# Editing a minibinder against a DUF4202 domain-containing protein

The binder covers a largely helical surface of its target, a DUF4202 domain-containing protein, where aromatic and aliphatic side chains lie alongside arginines, lysines and several acidic residues.

Target sequence: MTDRTQQVIDAIDAANRADPRRDEGQPEALLYGQRMSAELERLMPEADALLRIAARGQHVERWILPRADYPQGRAGYLTWRRDLAAHHATRVGGFMEEAGFGAGEIATVGRMLRKEGIKRDPQVQALEDVICFVFLKWYFAPFAEKHEADKIARIVEKTAHKMSAPARARVLEEFDLPEDLAAAFRA

Starting binder: GSSGMSLEELEEIYEEMEENPDDFSMNDFQDFFREAKELFEEGEDDEDLLRLLIRFFPFVLEWWRRRR

In silico complex, binder last:
């Protein structure tokens, strides 16, 4: 990790310490960024600085644009999510500029945070993979453990066969899933 | 909390995800789950929300698979 990369990470964390929402007693956005960086390092230890910054900055200041400020319904939801992505890109871009990153590097991270080229850009796909593992490990698996899992297991089994073999193996390696869910990934 | 979505709105958003999956990303799915879980923990519409989440999870996995 270079000094300027760490400077951007520290600035993202400083901004996220202000998140009033709590997860495990921590500011929610701060914890999310830490989980993203941890999973990125485990999955892709050769990730470049721009992907590391994008991963940490995924949810920078997300609470500042609350859903309730937007109209109910699908159009309001879509506007809200687009405004969030633009905010993340703008804030992270500002931190990168202060740390001495060039305009091209800032634009690249902005495109990653807005998910431009999601079907074709390996960096955006890598970011999405990390988000998926963070979601499964820290959000969905704990939820599934607390609830009647046999209904969830039947649905998961139907779709797990369509995941790549490395992704299924990583899920089993990283998560303490109920046996019903774990069985679907072993096939 | 107090700024979450209703069950009716969550169902509408899920229908949009199914109809136009290319317009969404993993961040959108994470946000959807967060809102649904928050509403579920408030104790209203528990069974209907669980049924929605049971449909949602396989959809996300299939969406992710198709992007690879």

Every structure and outcome here reflects a computer prediction of the interface, not a laboratory measurement. Each variant is compared with the parent sequence, the best design up to that point. Residues belong to the binder unless marked as the target's.

## 1. What does changing Glu19 to Asp do?

The edit is predicted to be tolerated, and the parent sequence stays. Neither acid at this helix 1 position makes a lasting target contact, so shortening it probably costs little.

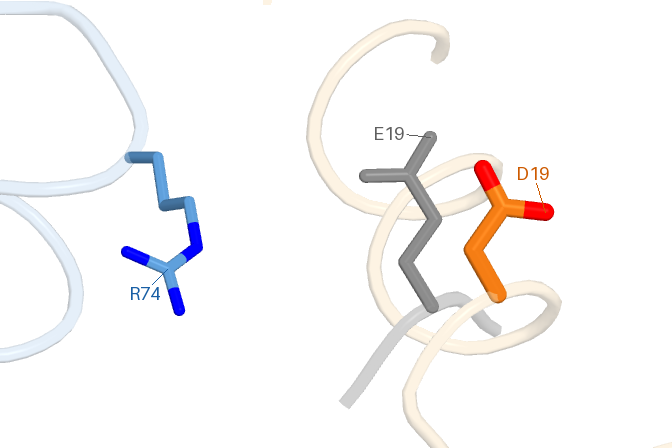
Glu19 to Asp with target Arg74, showing the old side chain in gray, the new in orange and the target in blue. The close-ups each come from a single predicted structure, whose polar contacts are dashed; the text follows the consensus of the predictions, so the two can differ.

## 2. How does Trp64 to Leu fare?

Predicted binding is much weaker, and the edit is dropped. In helix 3, Trp64 hydrogen-bonds to target Asp129 and rests against target Cys132, whereas the variant cannot be placed reliably. Leucine lacks both the indole NH and the broad ring, and either loss could matter.

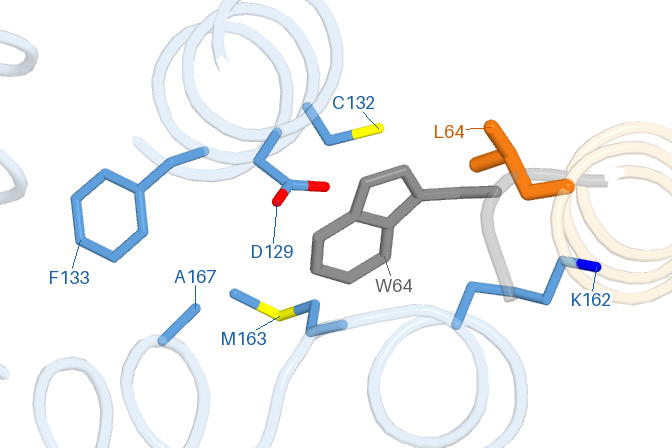
Trp64 to Leu, with target residues including Asp129, Cys132 and Phe133.

## 3. What follows from Met26 to Arg with Ile54 to Tyr?

The pair is predicted to be severely damaging and is discarded. Met26 in helix 2 nestles against target Glu128, Ile131 and Cys132, while Ile54 in helix 3 meets target Lys151, Ile152 and Ile155. No dependable arrangement emerges for the variant. Added charge or bulk may disrupt this packing, but the two effects cannot be separated.

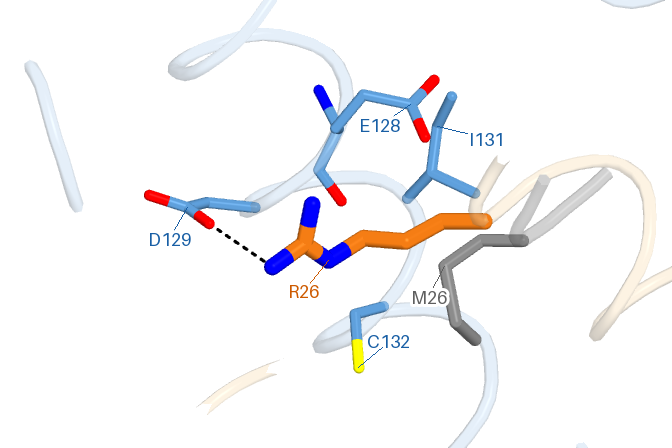
Met26 to Arg, with target Glu128, Asp129, Ile131 and Cys132.

## 4. What about Leu53 to Val with Trp64 to Lys?

Predicted binding is far weaker, so the parent sequence stands. The variant has no trustworthy modelled position. Valine shortens a helix 3 side chain that touches target Phe143. Lysine could in principle pair with target Asp129, but cannot pack like tryptophan. Variant 2 suggests that losing Trp64 could be explanation enough.

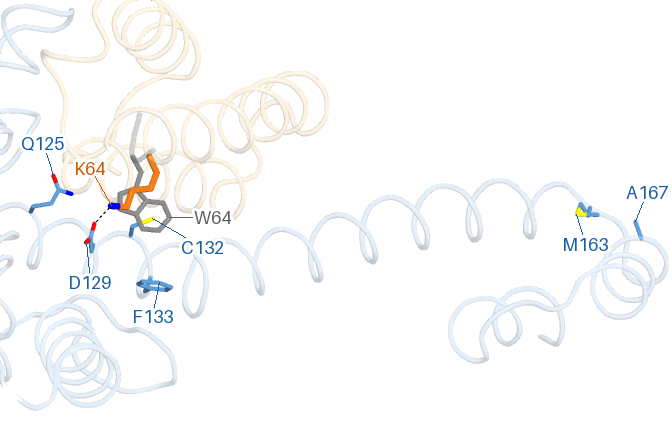
Trp64 to Lys, with target residues including Asp129, Cys132 and Phe133.

## 5. What happens with Phe33 to Val and Phe57 to Ala?

These edits are predicted to be highly damaging, and neither is kept. Phe33 in helix 2 lies among target Phe135, Tyr139, Phe140 and Phe143. From helix 3, Phe57 reaches target Leu136, Phe140 and Val156. The variant's placement is uncertain, but two smaller side chains plausibly leave this hydrophobic patch underfilled.

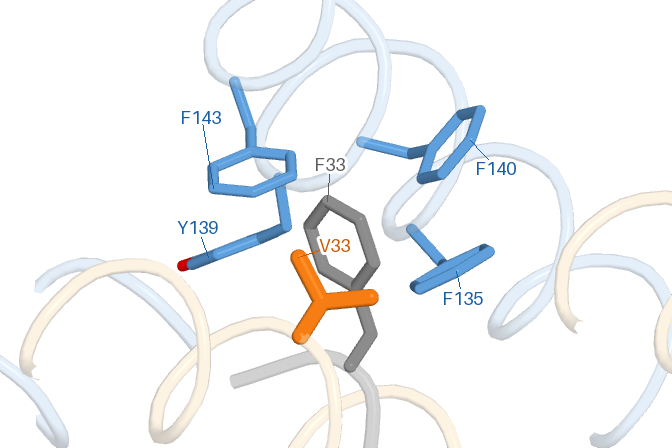
Phe33 to Val, with target Phe135, Tyr139, Phe140 and Phe143.

## 6. How do Ile13 to Ser and Phe40 to His affect the design?

Predicted binding is weaker, and both are set aside. Ile13 in helix 1 touches target Tyr77, and Phe40 in helix 2 touches target Phe143 and His147. The variant yields no reliable complex. More polar side chains may suit these rings less well, though neither edit is isolated.

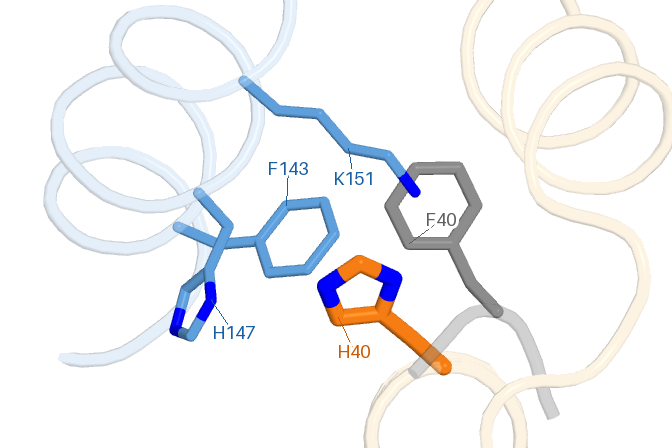
Phe40 to His, with target Phe143, His147 and Lys151.

## 7. What comes of Leu50 to Phe with Arg67 to Gln?

Predicted binding is about the same, leaving the parent sequence in place. Both positions lie in helix 3. Phe50 keeps leucine's contact with target Phe143 and adds target His147, Glu148 and Lys151. Gln67 only grazes target Lys119 and Gln125, which arginine engaged through packing and a backbone hydrogen bond. A gain may offset a loss, or neither may matter much.

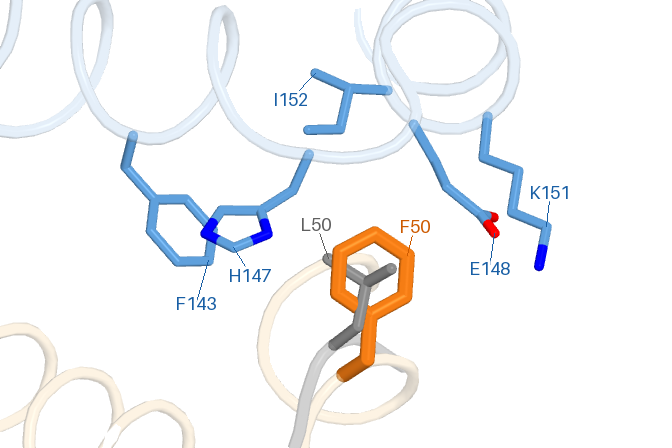
Leu50 to Phe, with target Phe143, His147, Glu148, Lys151 and Ile152.

## 8. What is the effect of Phe24 to Ala with Met26 to Glu?

The combination is predicted to be very damaging and is dropped. Alanine removes a loop ring that leans on target Leu78, and glutamate brings charge to the site formed by target Glu128, Ile131 and Cys132. The new contacts cannot be read with confidence. Together with variant 3, this suggests that position 26 prefers an uncharged side chain, although both variants carry a second edit.

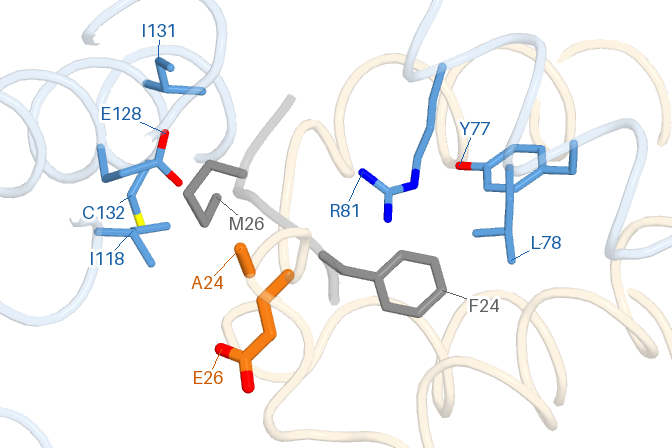
Met26 to Glu and Phe24 to Ala, overlaid on the parent sequence's pose, with target residues including Leu78, Glu128, Ile131 and Cys132.

## 9. How does Asn27 to Asp with Pro58 to Leu compare?

Predicted binding is stronger, and this variant becomes the parent sequence. In helix 2, Asn27 hydrogen-bonds to target Gln58. Asp27 keeps that bond, adds one to target His59, and gains a salt bridge and a backbone hydrogen bond with target Arg81.

Pro58 touches target Ile155 and Thr159, while Leu58 meets target Val156, Thr159 and Phe185. Replacing proline also restores a backbone NH, which may steady helix 3. Elsewhere, Glu47 gains a salt bridge to target Lys151. Either edit, or both, could supply the benefit.

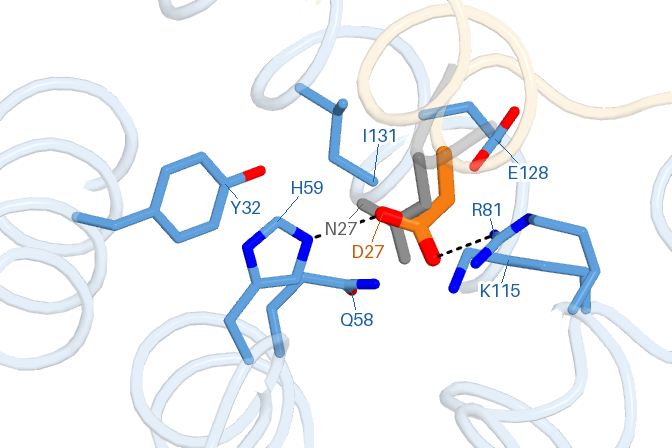
Asn27 to Asp, with target residues including Gln58, His59 and Arg81.

## 10. What does Glu16 to Asp change?

This edit is predicted to be advantageous and is carried forward. Both acids in helix 1 pack against target Arg74 and form a salt bridge with it. That arginine now touches binder Ile13 and loses binder Glu12. The shorter acid may seat it more favorably, though the contacts do not fully explain the gain.

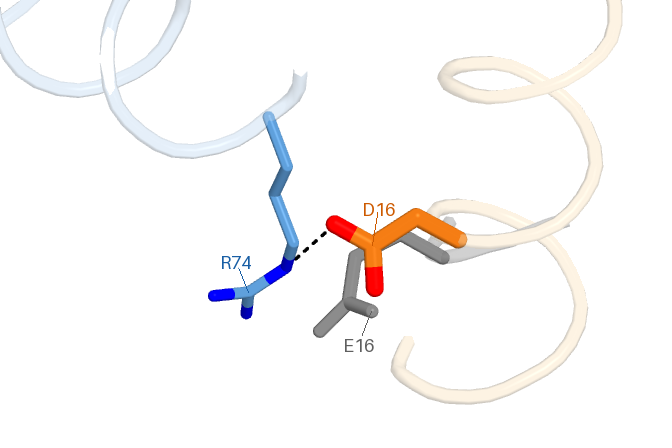
Glu16 to Asp, with target Arg74.

## 11. What results from Arg34 to Lys with Glu35 to Asp?

Predicted binding weakens, so these helix 2 edits are not kept. Lys34 retains the salt bridge to target Glu28 and stays near the like charge of target Arg21, but loses arginine's packing against it. Glu35 rests on target Arg67 and Trp80, whereas Asp35 only brushes target Tyr77 and Trp80. With the charges preserved, shape or reach is the likely cause.

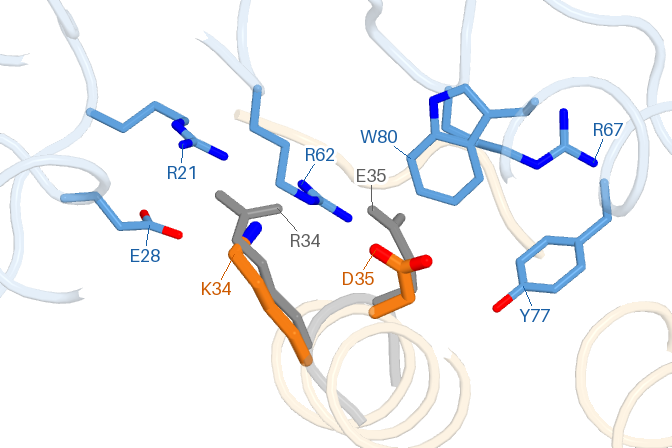
Arg34 to Lys and Glu35 to Asp, with target residues including Arg21, Glu28, Arg67 and Trp80.

## 12. How do Met5 to Phe and Asp16 to Glu play out?

The pair is predicted to be damaging, and the parent sequence remains. Loop residue 5 still touches target Arg67 and Tyr77, and residue 16 still pairs with target Arg74. However, Ile13 loses that arginine, and Glu35 loses its packing. Reversing variant 10 may account for the decline, leaving phenylalanine's own effect unknown.

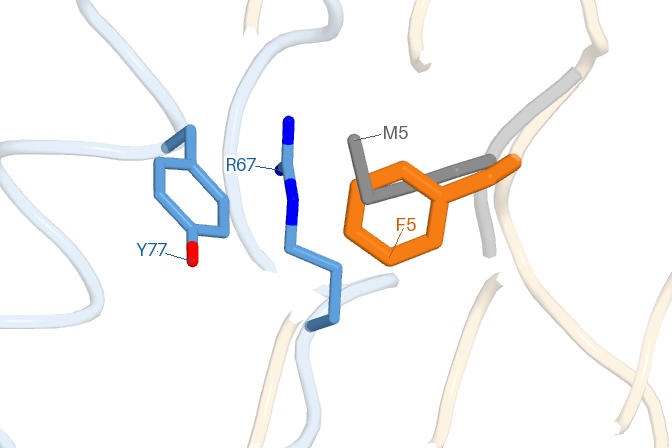
Met5 to Phe, with target Arg67 and Tyr77.

## 13. What about Asp45 to Trp with Leu53 to Ile?

Together they are predicted to be advantageous, and both enter the parent sequence. Loop residue Asp45 sits near the like charge of target Glu148, whereas Trp45 lies against target Glu148 and Lys151. Residue 53 touches target Phe143 either way. Trading repulsion for packing is a plausible explanation, but a contribution from Ile53 cannot be excluded.

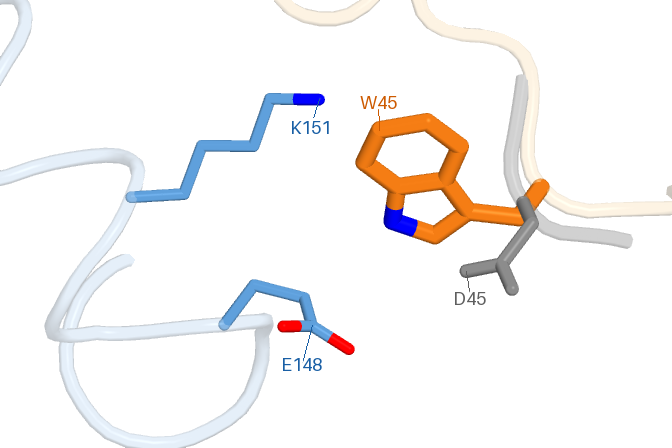
Asp45 to Trp, with target Glu148 and Lys151.

## 14. What does Glu35 to Asp do alone?

It is predicted to be tolerated, without displacing the parent sequence. Asp35 loses contact with target Arg67 and scarcely reaches target Trp80, so this packing appears dispensable. That points toward Lys34, or the combination, as the problem in variant 11, though the parent sequence has since changed.

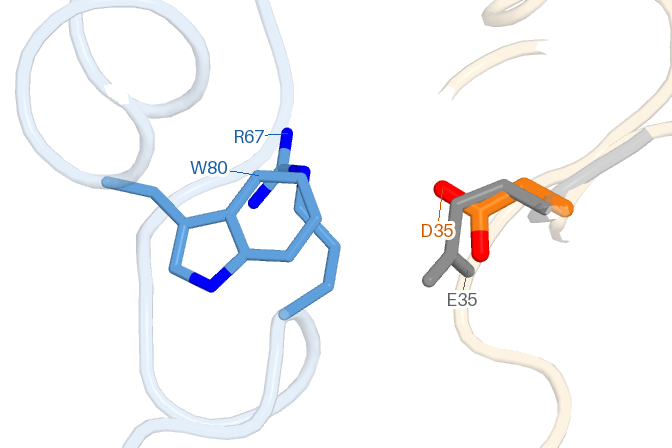
Glu35 to Asp, with target Arg67 and Trp80.

## 15. How does Arg51 to Glu fare?

Predicted binding is essentially unchanged, and the edit is not adopted. In helix 3, Arg51 skims target Ile155, while Glu51 sits against it. Neither forms a salt bridge with the target, which may explain why reversing the charge matters so little.

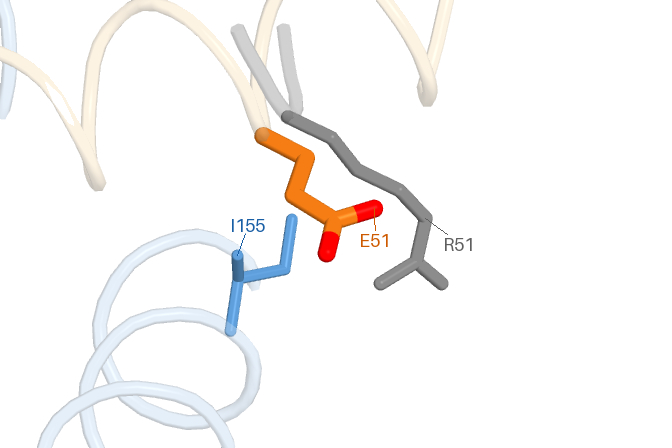
Arg51 to Glu, with target Ile155.

## What this target wants from a binder

The best design is variant 13: GSSGMSLEELEEIYEDMEENPDDFSMDDFQDFFREAKELFEEGEWDEDLLRLIIRFFLFVLEWWRRRR

It carries Glu16 to Asp, Asn27 to Asp, Asp45 to Trp, Leu53 to Ile and Pro58 to Leu. Its interface is modelled with confidence, and its predicted binding is much stronger than the starting binder's.

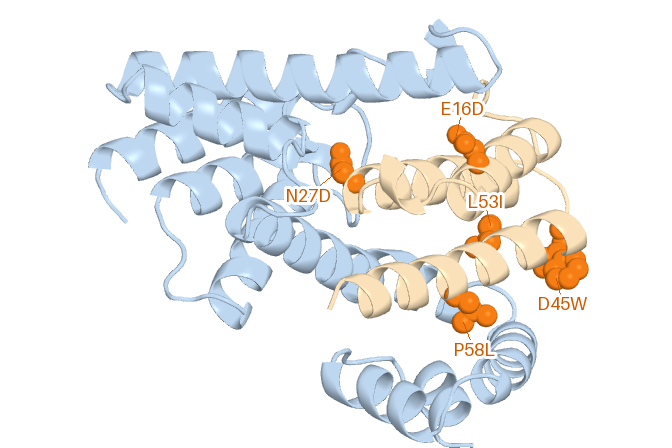
The final complex, with the target pale blue, the binder pale orange and side chains that differ from the start as orange spheres.

The predictions favor large hydrophobic anchors: Phe33 and Phe57 on the patch around target Phe140, Met26 against target Ile131 and Cys132, and Trp64 combining packing with a hydrogen bond to target Asp129. Of these, only Trp64 is tested alone. Nonpolar Ile13 and Phe40 appear to lend support.

Around the anchors, the predictions favor short acids facing target arginines, with Asp16 at target Arg74 and Asp27 at target Arg81. They also favor keeping Arg34 and placing hydrophobic residues at 45, 53 and 58, although only the benefit of Asp16 is isolated. Positions 19, 35 and 51 accept the substitutions tried.

The changes to avoid, on these predictions, are shrinking the aromatic anchors, putting a charge at position 26 and making positions 13 and 40 polar together. Proline at 58 and an acid beside target Glu148 also look less suitable.